# Designing a minibinder for a MOSC domain-containing protein

Target, a MOSC domain-containing protein: MSMNTGSIVGLFATTVGGVPKPRVESIEVTTLGIRNEIIRDKKHHGGEQKAVCLLADSIIEELQSSGHPIAGGSTGENILLNVSPHLLEQGVQLEFSTVVLEITMPAPPCKTISESFIDGEFNLLSHKKYPGQTRWYARVLTEGTIHQNETVSINSIA

Starting binder: PPNMTPAEILAAMEEAFREYLEGYELWQAVAGDPEFQRRLSLGEQRRVLALIQAFMRAYVEEYKRLRAML

Predicted starting complex, target first:
């Protein structure tokens, strides 16, 4: 069994909605999403297929190198990971200490994250336009709390 | 427009971006502070955080202005 490991650059959640999301030390992950987020905005929850939003940190670093005003949490991701972005694709499972996630689909960008980009170019995070330069939605296979100090195992199907 | 060399423009762009990041770290420190969250209404919190974001936007606009001089 071949496994890759990664680390958490940041965890982000908001009780007030919108972006940027504040950095937090831990997130309580349920099958419907991050507990504090779903209590606040139950009507706008995207369902179990979109419970958690993930991003690889190198994408932020690359966009920052072009001057984009993007930083952890600014595009609404819950978990910012230090992993190779190509390891994140549909069907991949992420195993934290307690929580297990499975990537379901790219998270399409929209105008709400425009301020993270020079000239509002939010489609720079579109998987359709820039394959692999995208956030990912995940569903929750095992609930629990993720803490900032955890590592993650990324299980690509061999 | 000022008589800046390309090297001076690039250095100023770097400075503007660093100031943007410093503003974002301030935003994060304020937004994540439990005392801030407890003491202020949601509307008050949004207003304070919007002021920090306005500061951040000013540096983004300066970055864009400098880039246009290249």
């Amino acid at each position: 069994m071949s496994m890759n490991t990664g680390s958490i650059v940041g965890l982000f959640a908001t009780t007030v909605g919108g972006v940027p999301k504040p950095r937090v030390e831990s997130i309580e992950v349920t099958t419907l999403g991050i507990r504090n987020e779903i209590i606040r905005d139950k009507k706008h929850h995207g369902g179990e297929q979109k419970a958690v939003c993930l991003l690889a940190d190198s994408i932020i670093e690359e966009l920052q190198s072009s001057g984009h005003p993007i930083a952890g949490g600014s595009t609404g991701e819950n978990i910012l990971l230090n992993v190779s972005p190509h390891l994140l694709e549909q069907g991949v499972q992420l195993e934290f200490s307690t929580v297990v996630l499975e990537i379901t689909m790219p998270a399409p960008p929209c105008k709400t994250i425009s301020e993270s980009f020079i000239d509002g170019e939010f489609n720079l995070l579109s998987h359709k336009k820039y394959p692999g330069q995208t956030r990912w939605y995940a569903r929750v296979l095992t609930e629990g709390t993720i803490h900032q100090n955890e590592t993650v195992s990324i299980n690509s199907i061999a | 427009p000022p008589n800046m060399t390309p090297a001076e423009i690039l250095a100023a762009m770097e400075e503007a971006f660093r100031e943007y990041l410093e503003g974002y770290e301030l935003w994060q420190a304020v937004a994540g502070d439990p005392e801030f969250q407890r003491r202020l209404s949601l509307g008050e919190q949004r207003r304070v955080l919007a002021l920090i974001q306005a500061f951040m936007r000013a540096y983004v606009e300066e970055y864009k202005r400098l880039r246009a001089m290249l």

All structures and effects here are computed by a predictive model rather than measured.

## Round 1

What does E to Q at binder position 25 do to the interaction?

Prediction: It loosens it sharply. E25, in the binder's first helix, forms a salt bridge with target R23. Glutamine is similar in size but uncharged, and finds no lasting partner. The lost charge may contribute to the drop.

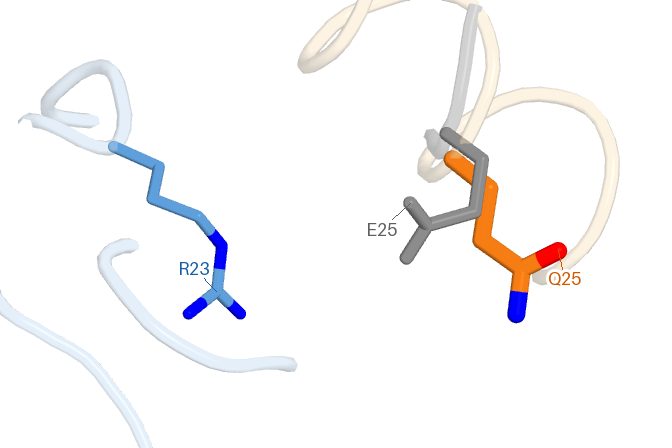
E to Q at position 25 near target R23, with the old side chain gray, the new one orange and target residues blue. Here and below, any dashes link polar atoms that lie close in one sampled model; the description keeps to bonds found in a majority of the models.

## Round 2

Would you keep or drop Y to H at position 24?

Prediction: Drop it; binding suffers greatly. Y24, also in the first helix, rests against target loop residues P20, A71, G72 and S74 and hydrogen-bonds to the backbone of G72 and S74. With histidine, the model cannot place the binder reliably. The shorter side chain probably cannot span these contacts.

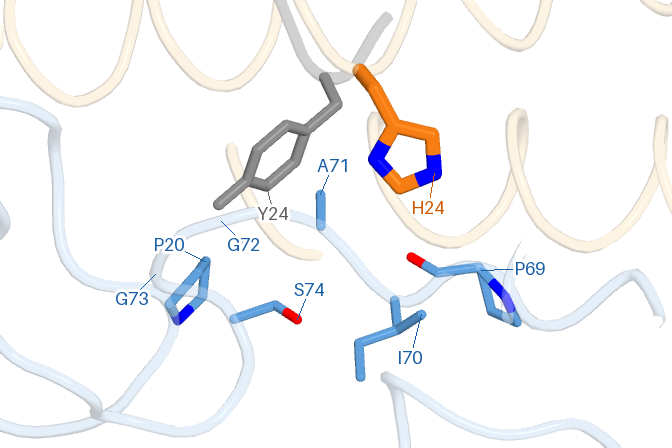
Y to H at position 24, with target P20, A71, G72 and S74.

## Round 3

Does Y to E at position 24 weaken or strengthen the binder's grip?

Prediction: It weakens it greatly, again leaving the placement uncertain. Glutamate has neither a broad ring nor a hydroxyl to donate a hydrogen bond. Both replacements suggest that this site needs tyrosine's combination of bulk and reach.

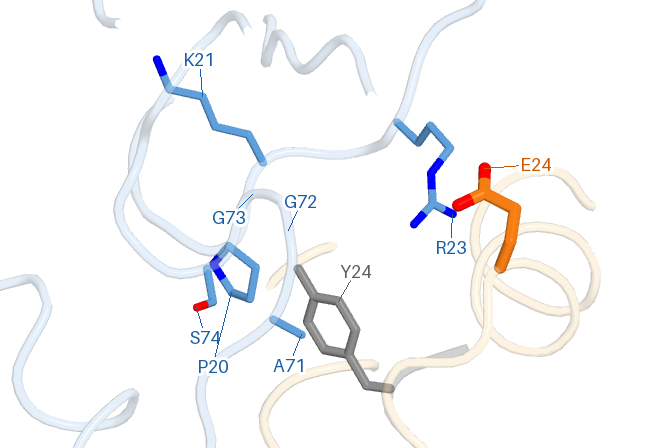
Y to E at position 24, overlaid on the earlier pose, with target P20, A71, G72 and S74.

## Round 4

How does R to Y at position 67 affect the interaction?

Prediction: It becomes much looser. R67, late in the binder's third helix, forms a salt bridge with target D119. Tyrosine cannot supply that positive charge, which may be why no dependable pose emerges.

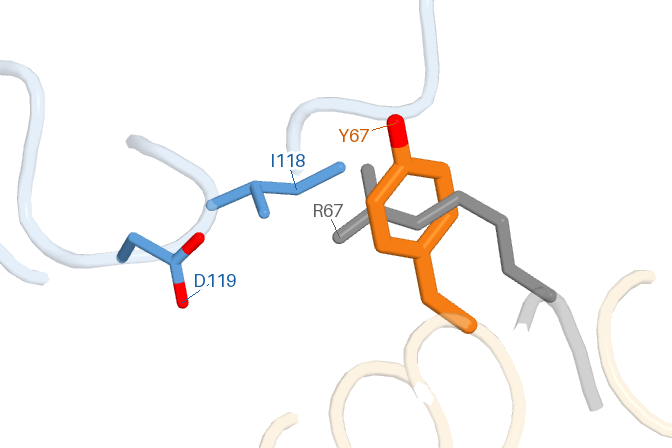
R to Y at position 67, with target I118 and D119.

## Round 5

Is A to G at position 31 one to keep or drop?

Prediction: Drop it; binding falls steeply. The methyl group of binder A31 sits against target P22, and without it the complex is poorly defined. Glycine may cost both this snug contact and some stability in the first helix.

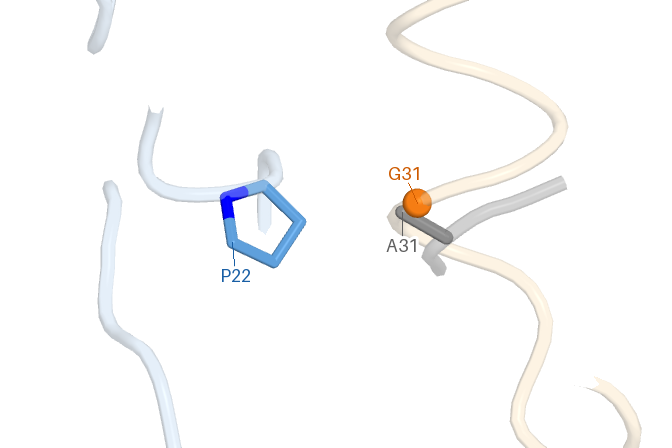
A to G at position 31, with target P22.

## Round 6

Is the grip weaker or stronger with K to R at position 64?

Prediction: Stronger, and this variant becomes the incumbent. Like lysine, arginine lies against target I118 and forms a salt bridge with D119. Its broader charged group may suit aspartate better, though the contacts alone do not explain the gain.

Elsewhere, target R23 loses its packing with binder Q28 and its salt bridge with binder E25. That bridge is therefore dispensable here, so it may not fully explain round 1.

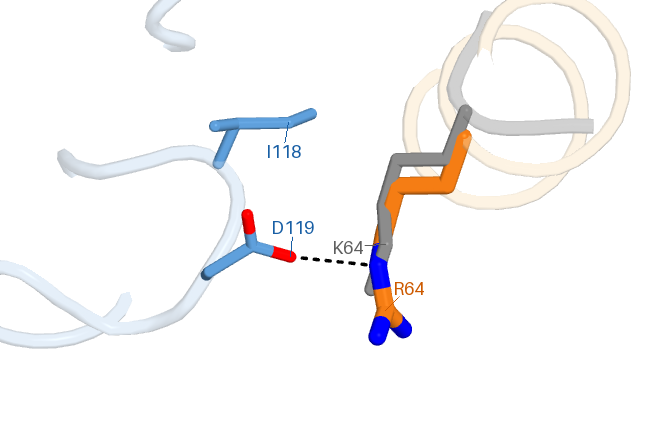
K to R at position 64, with target I118 and D119.

## Round 7

What does R to V at position 67 do to the interaction?

Prediction: It loosens it severely. In the incumbent, R67 touches target I118 as well as pairing with D119. Valine, short and neutral, yields no trustworthy arrangement, probably because it lacks arginine's charge and reach.

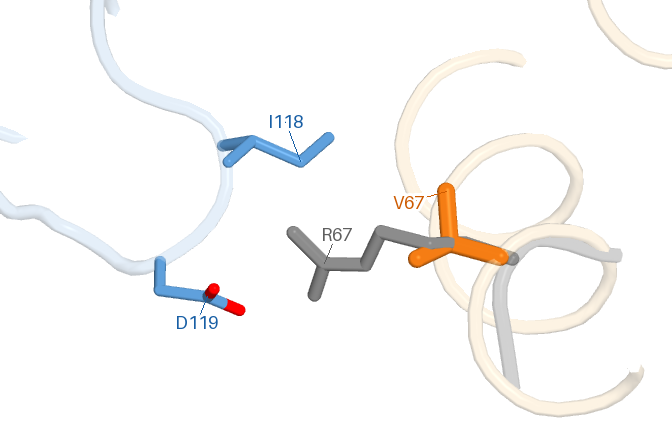
R to V at position 67, overlaid on the earlier pose, with target I118 and D119.

## Round 8

Would you keep or drop Y to A at position 20?

Prediction: Keep it; binding improves. The new incumbent carries both A20 and R64. Binder Y20 leans on target P69 and hydrogen-bonds to its backbone, whereas alanine makes no persistent contact.

However, binder Q28 regains its packing with target R23 and adds a hydrogen bond to the G72 backbone, while binder Q45 gains one to target T15. Binder Y24 stops packing against G72. Removing the bulky ring may let the binder settle more favorably overall.

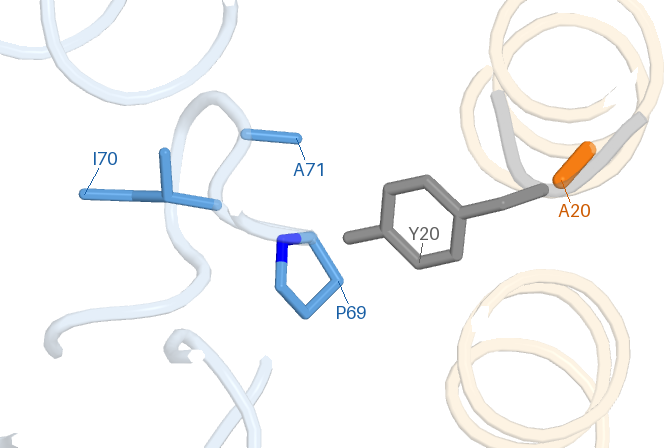
Y to A at position 20, with target P69, I70 and A71.

## Round 9

Does R to L at position 67 weaken or strengthen the grip?

Prediction: It weakens it drastically, and the binder's position becomes uncertain. Leucine cannot replace the salt bridge to target D119. Three differently shaped neutral residues now fare alike, pointing to a need for positive charge.

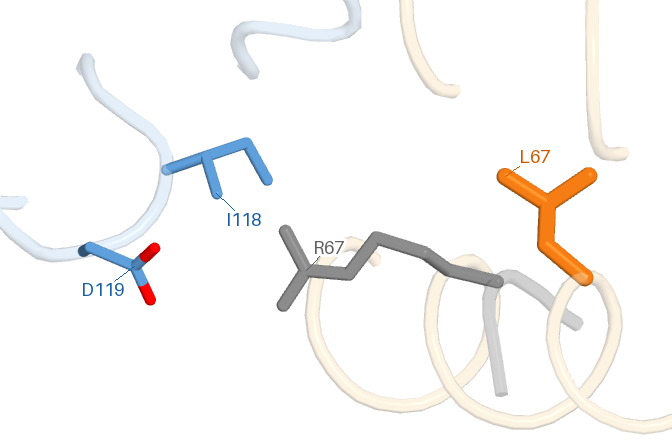
R to L at position 67, overlaid on the earlier pose, with target I118 and D119.

## Round 10

How does M to R at position 56 affect the interaction?

Prediction: It becomes far looser. M56, midway along the binder's third helix, rests on target P69. With arginine, the model finds no convincing fit. A large charged group probably suits this nonpolar contact poorly.

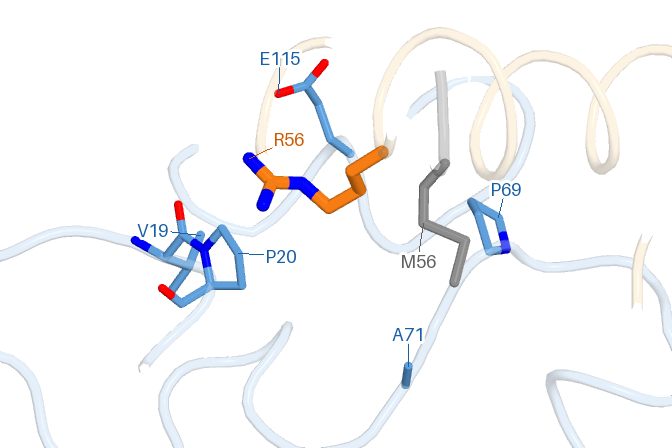
M to R at position 56, overlaid on the earlier pose, with target P20, P69, A71 and E115.

## Round 11

Is Y to H at position 63 one to keep or drop?

Prediction: Drop it; binding suffers. Binder Y63 covers target G67 and I118, which histidine only grazes. Binder V60 also loses contact with I118, although binder Q45 gains one with target V16. The smaller, more polar ring seems to cover this patch less well.

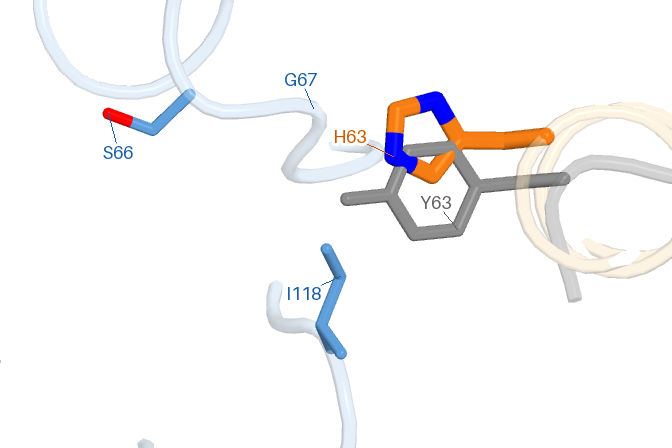
Y to H at position 63, with target S66, G67 and I118.

## Round 12

Is the grip weaker or stronger with M to I at position 56?

Prediction: Much weaker, with no reliable pose. Isoleucine is nonpolar, so hydrophobicity alone is not enough. Taken with round 10, this suggests that the contact with target P69 favors a side chain that is both neutral and flexible, like unbranched methionine.

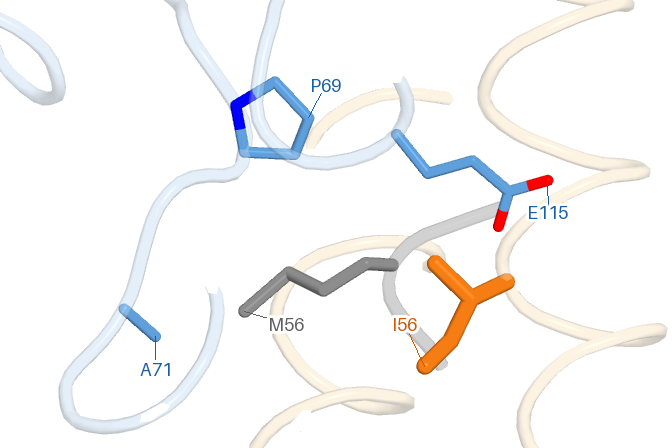
M to I at position 56, with target P69, A71 and E115.

## Round 13

What does R to E at position 46 do to the interaction?

Prediction: Nothing notable; the interaction holds, and the incumbent keeps R46. This third-helix residue touches target V16 and lies near the similarly charged target R40. Glutamate keeps the V16 contact and removes the like-charge pairing, but forms no salt bridge. Charge appears to matter little here.

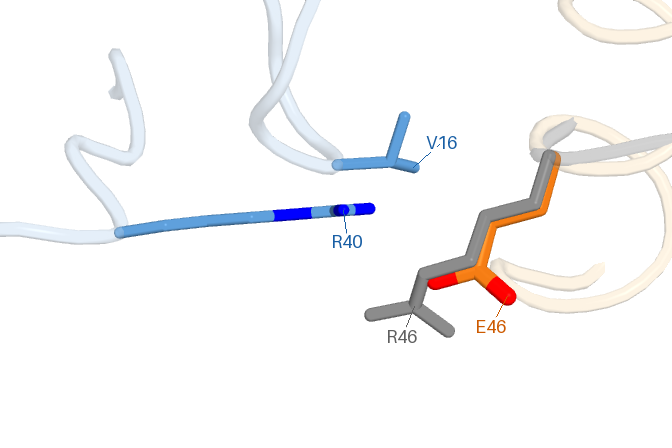
R to E at position 46, with target V16 and R40.

## Round 14

Would you keep or drop A to M at position 29?

Prediction: Drop it; binding suffers badly. Binder A29 only brushes target R23, whereas methionine presses against it, and the binder shifts. Binder E25 gains packing and a salt bridge with R23, and binder Q28 a hydrogen bond to it.

Meanwhile, hydrogen bonds disappear from binder Y24 to the target S74 backbone, binder Q45 to target T15, and binder Y59 to the target G67 backbone. The local gain seems to pull the wider interface out of alignment.

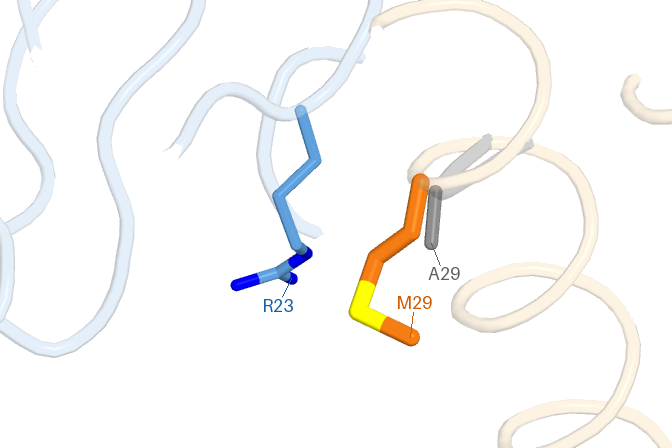
A to M at position 29, with target R23.

## Round 15

Does Y to L at position 63 weaken or strengthen the grip?

Prediction: It weakens it greatly. Leucine loses tyrosine's contacts with target G67 and I118, and the binder moves. Binder Q53 and R57 now reach target P69, and binder R46 leaves target R40, but the hydrogen bonds from binder Y24 and Q45 to target S74 and T15 break. Since histidine costs less, a flat ring probably helps here, and a large one more so.

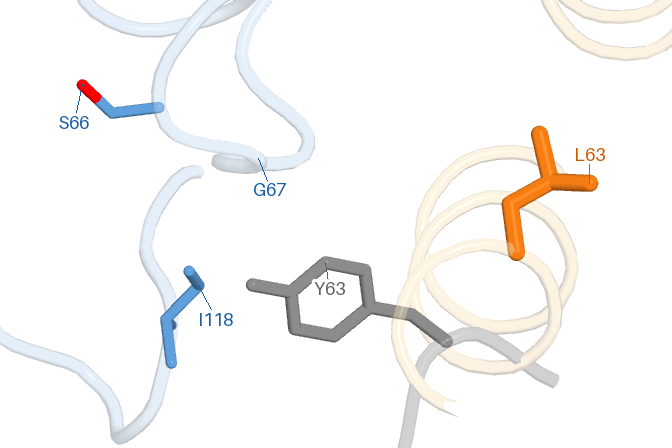
Y to L at position 63, with target S66, G67 and I118.

## Round 16

How does R to M at position 57 affect the interaction?

Prediction: It becomes much looser. Binder R57 forms a salt bridge with E115, on a target helix. Methionine is long but uncharged, and the binder's placement becomes doubtful, suggesting that this charge pair is an anchor.

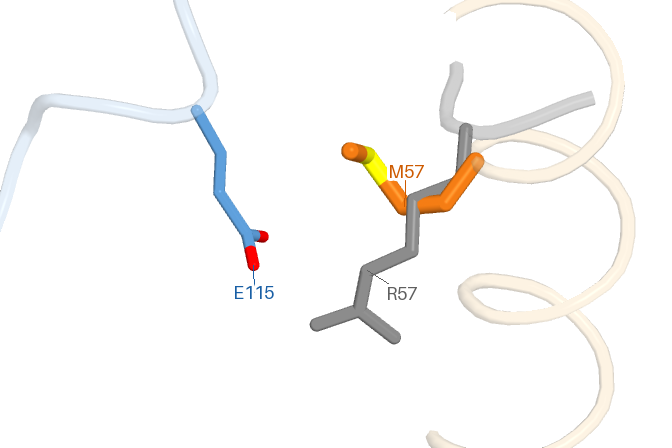
R to M at position 57, with target E115.

## The resulting design

The best design combines K to R at position 64 with Y to A at position 20. It is predicted to bind far better than the start, with a confidently modelled interface.

Final binder: PPNMTPAEILAAMEEAFREALEGYELWQAVAGDPEFQRRLSLGEQRRVLALIQAFMRAYVEEYRRLRAML

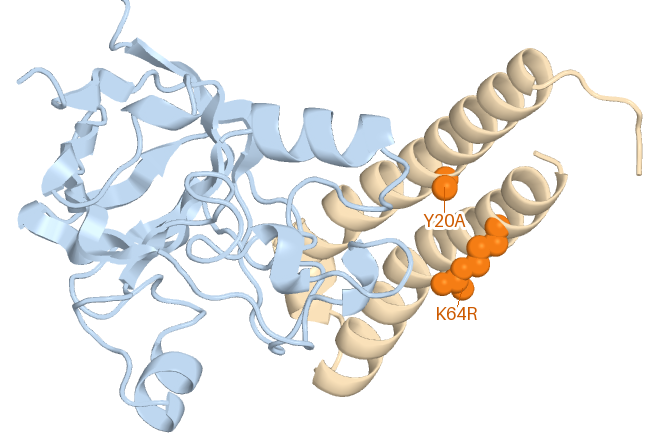
The final complex, with the target pale blue, the binder pale orange and the substituted side chains as orange spheres.

## What this target wants

On the binder's first helix, the predictions favor tyrosine at 24, to meet target P20 and A71 and bond to the G72 and S74 backbone. They favor alanine at 20, 29 and 31: the larger residues tried at 20 and 29 do worse, as does glycine at 31. Glutamate beats glutamine at 25, for reasons that remain unclear.

On the third helix, they favor arginine at 57 for target E115 and at 64 and 67 for target D119. Flexible methionine at 56 suits target P69, and tyrosine at 63 suits target G67 and I118. Position 46 tolerates either charge. Binder F17, Q28, Q45, Y59 and V60 are among the other modelled contacts, but their alternatives are untested.

The predictions argue against neutralizing R57 or R67, shrinking Y24 or Y63, putting charge or branching at 56, and adding bulk that gains a local contact while displacing the rest of the binder.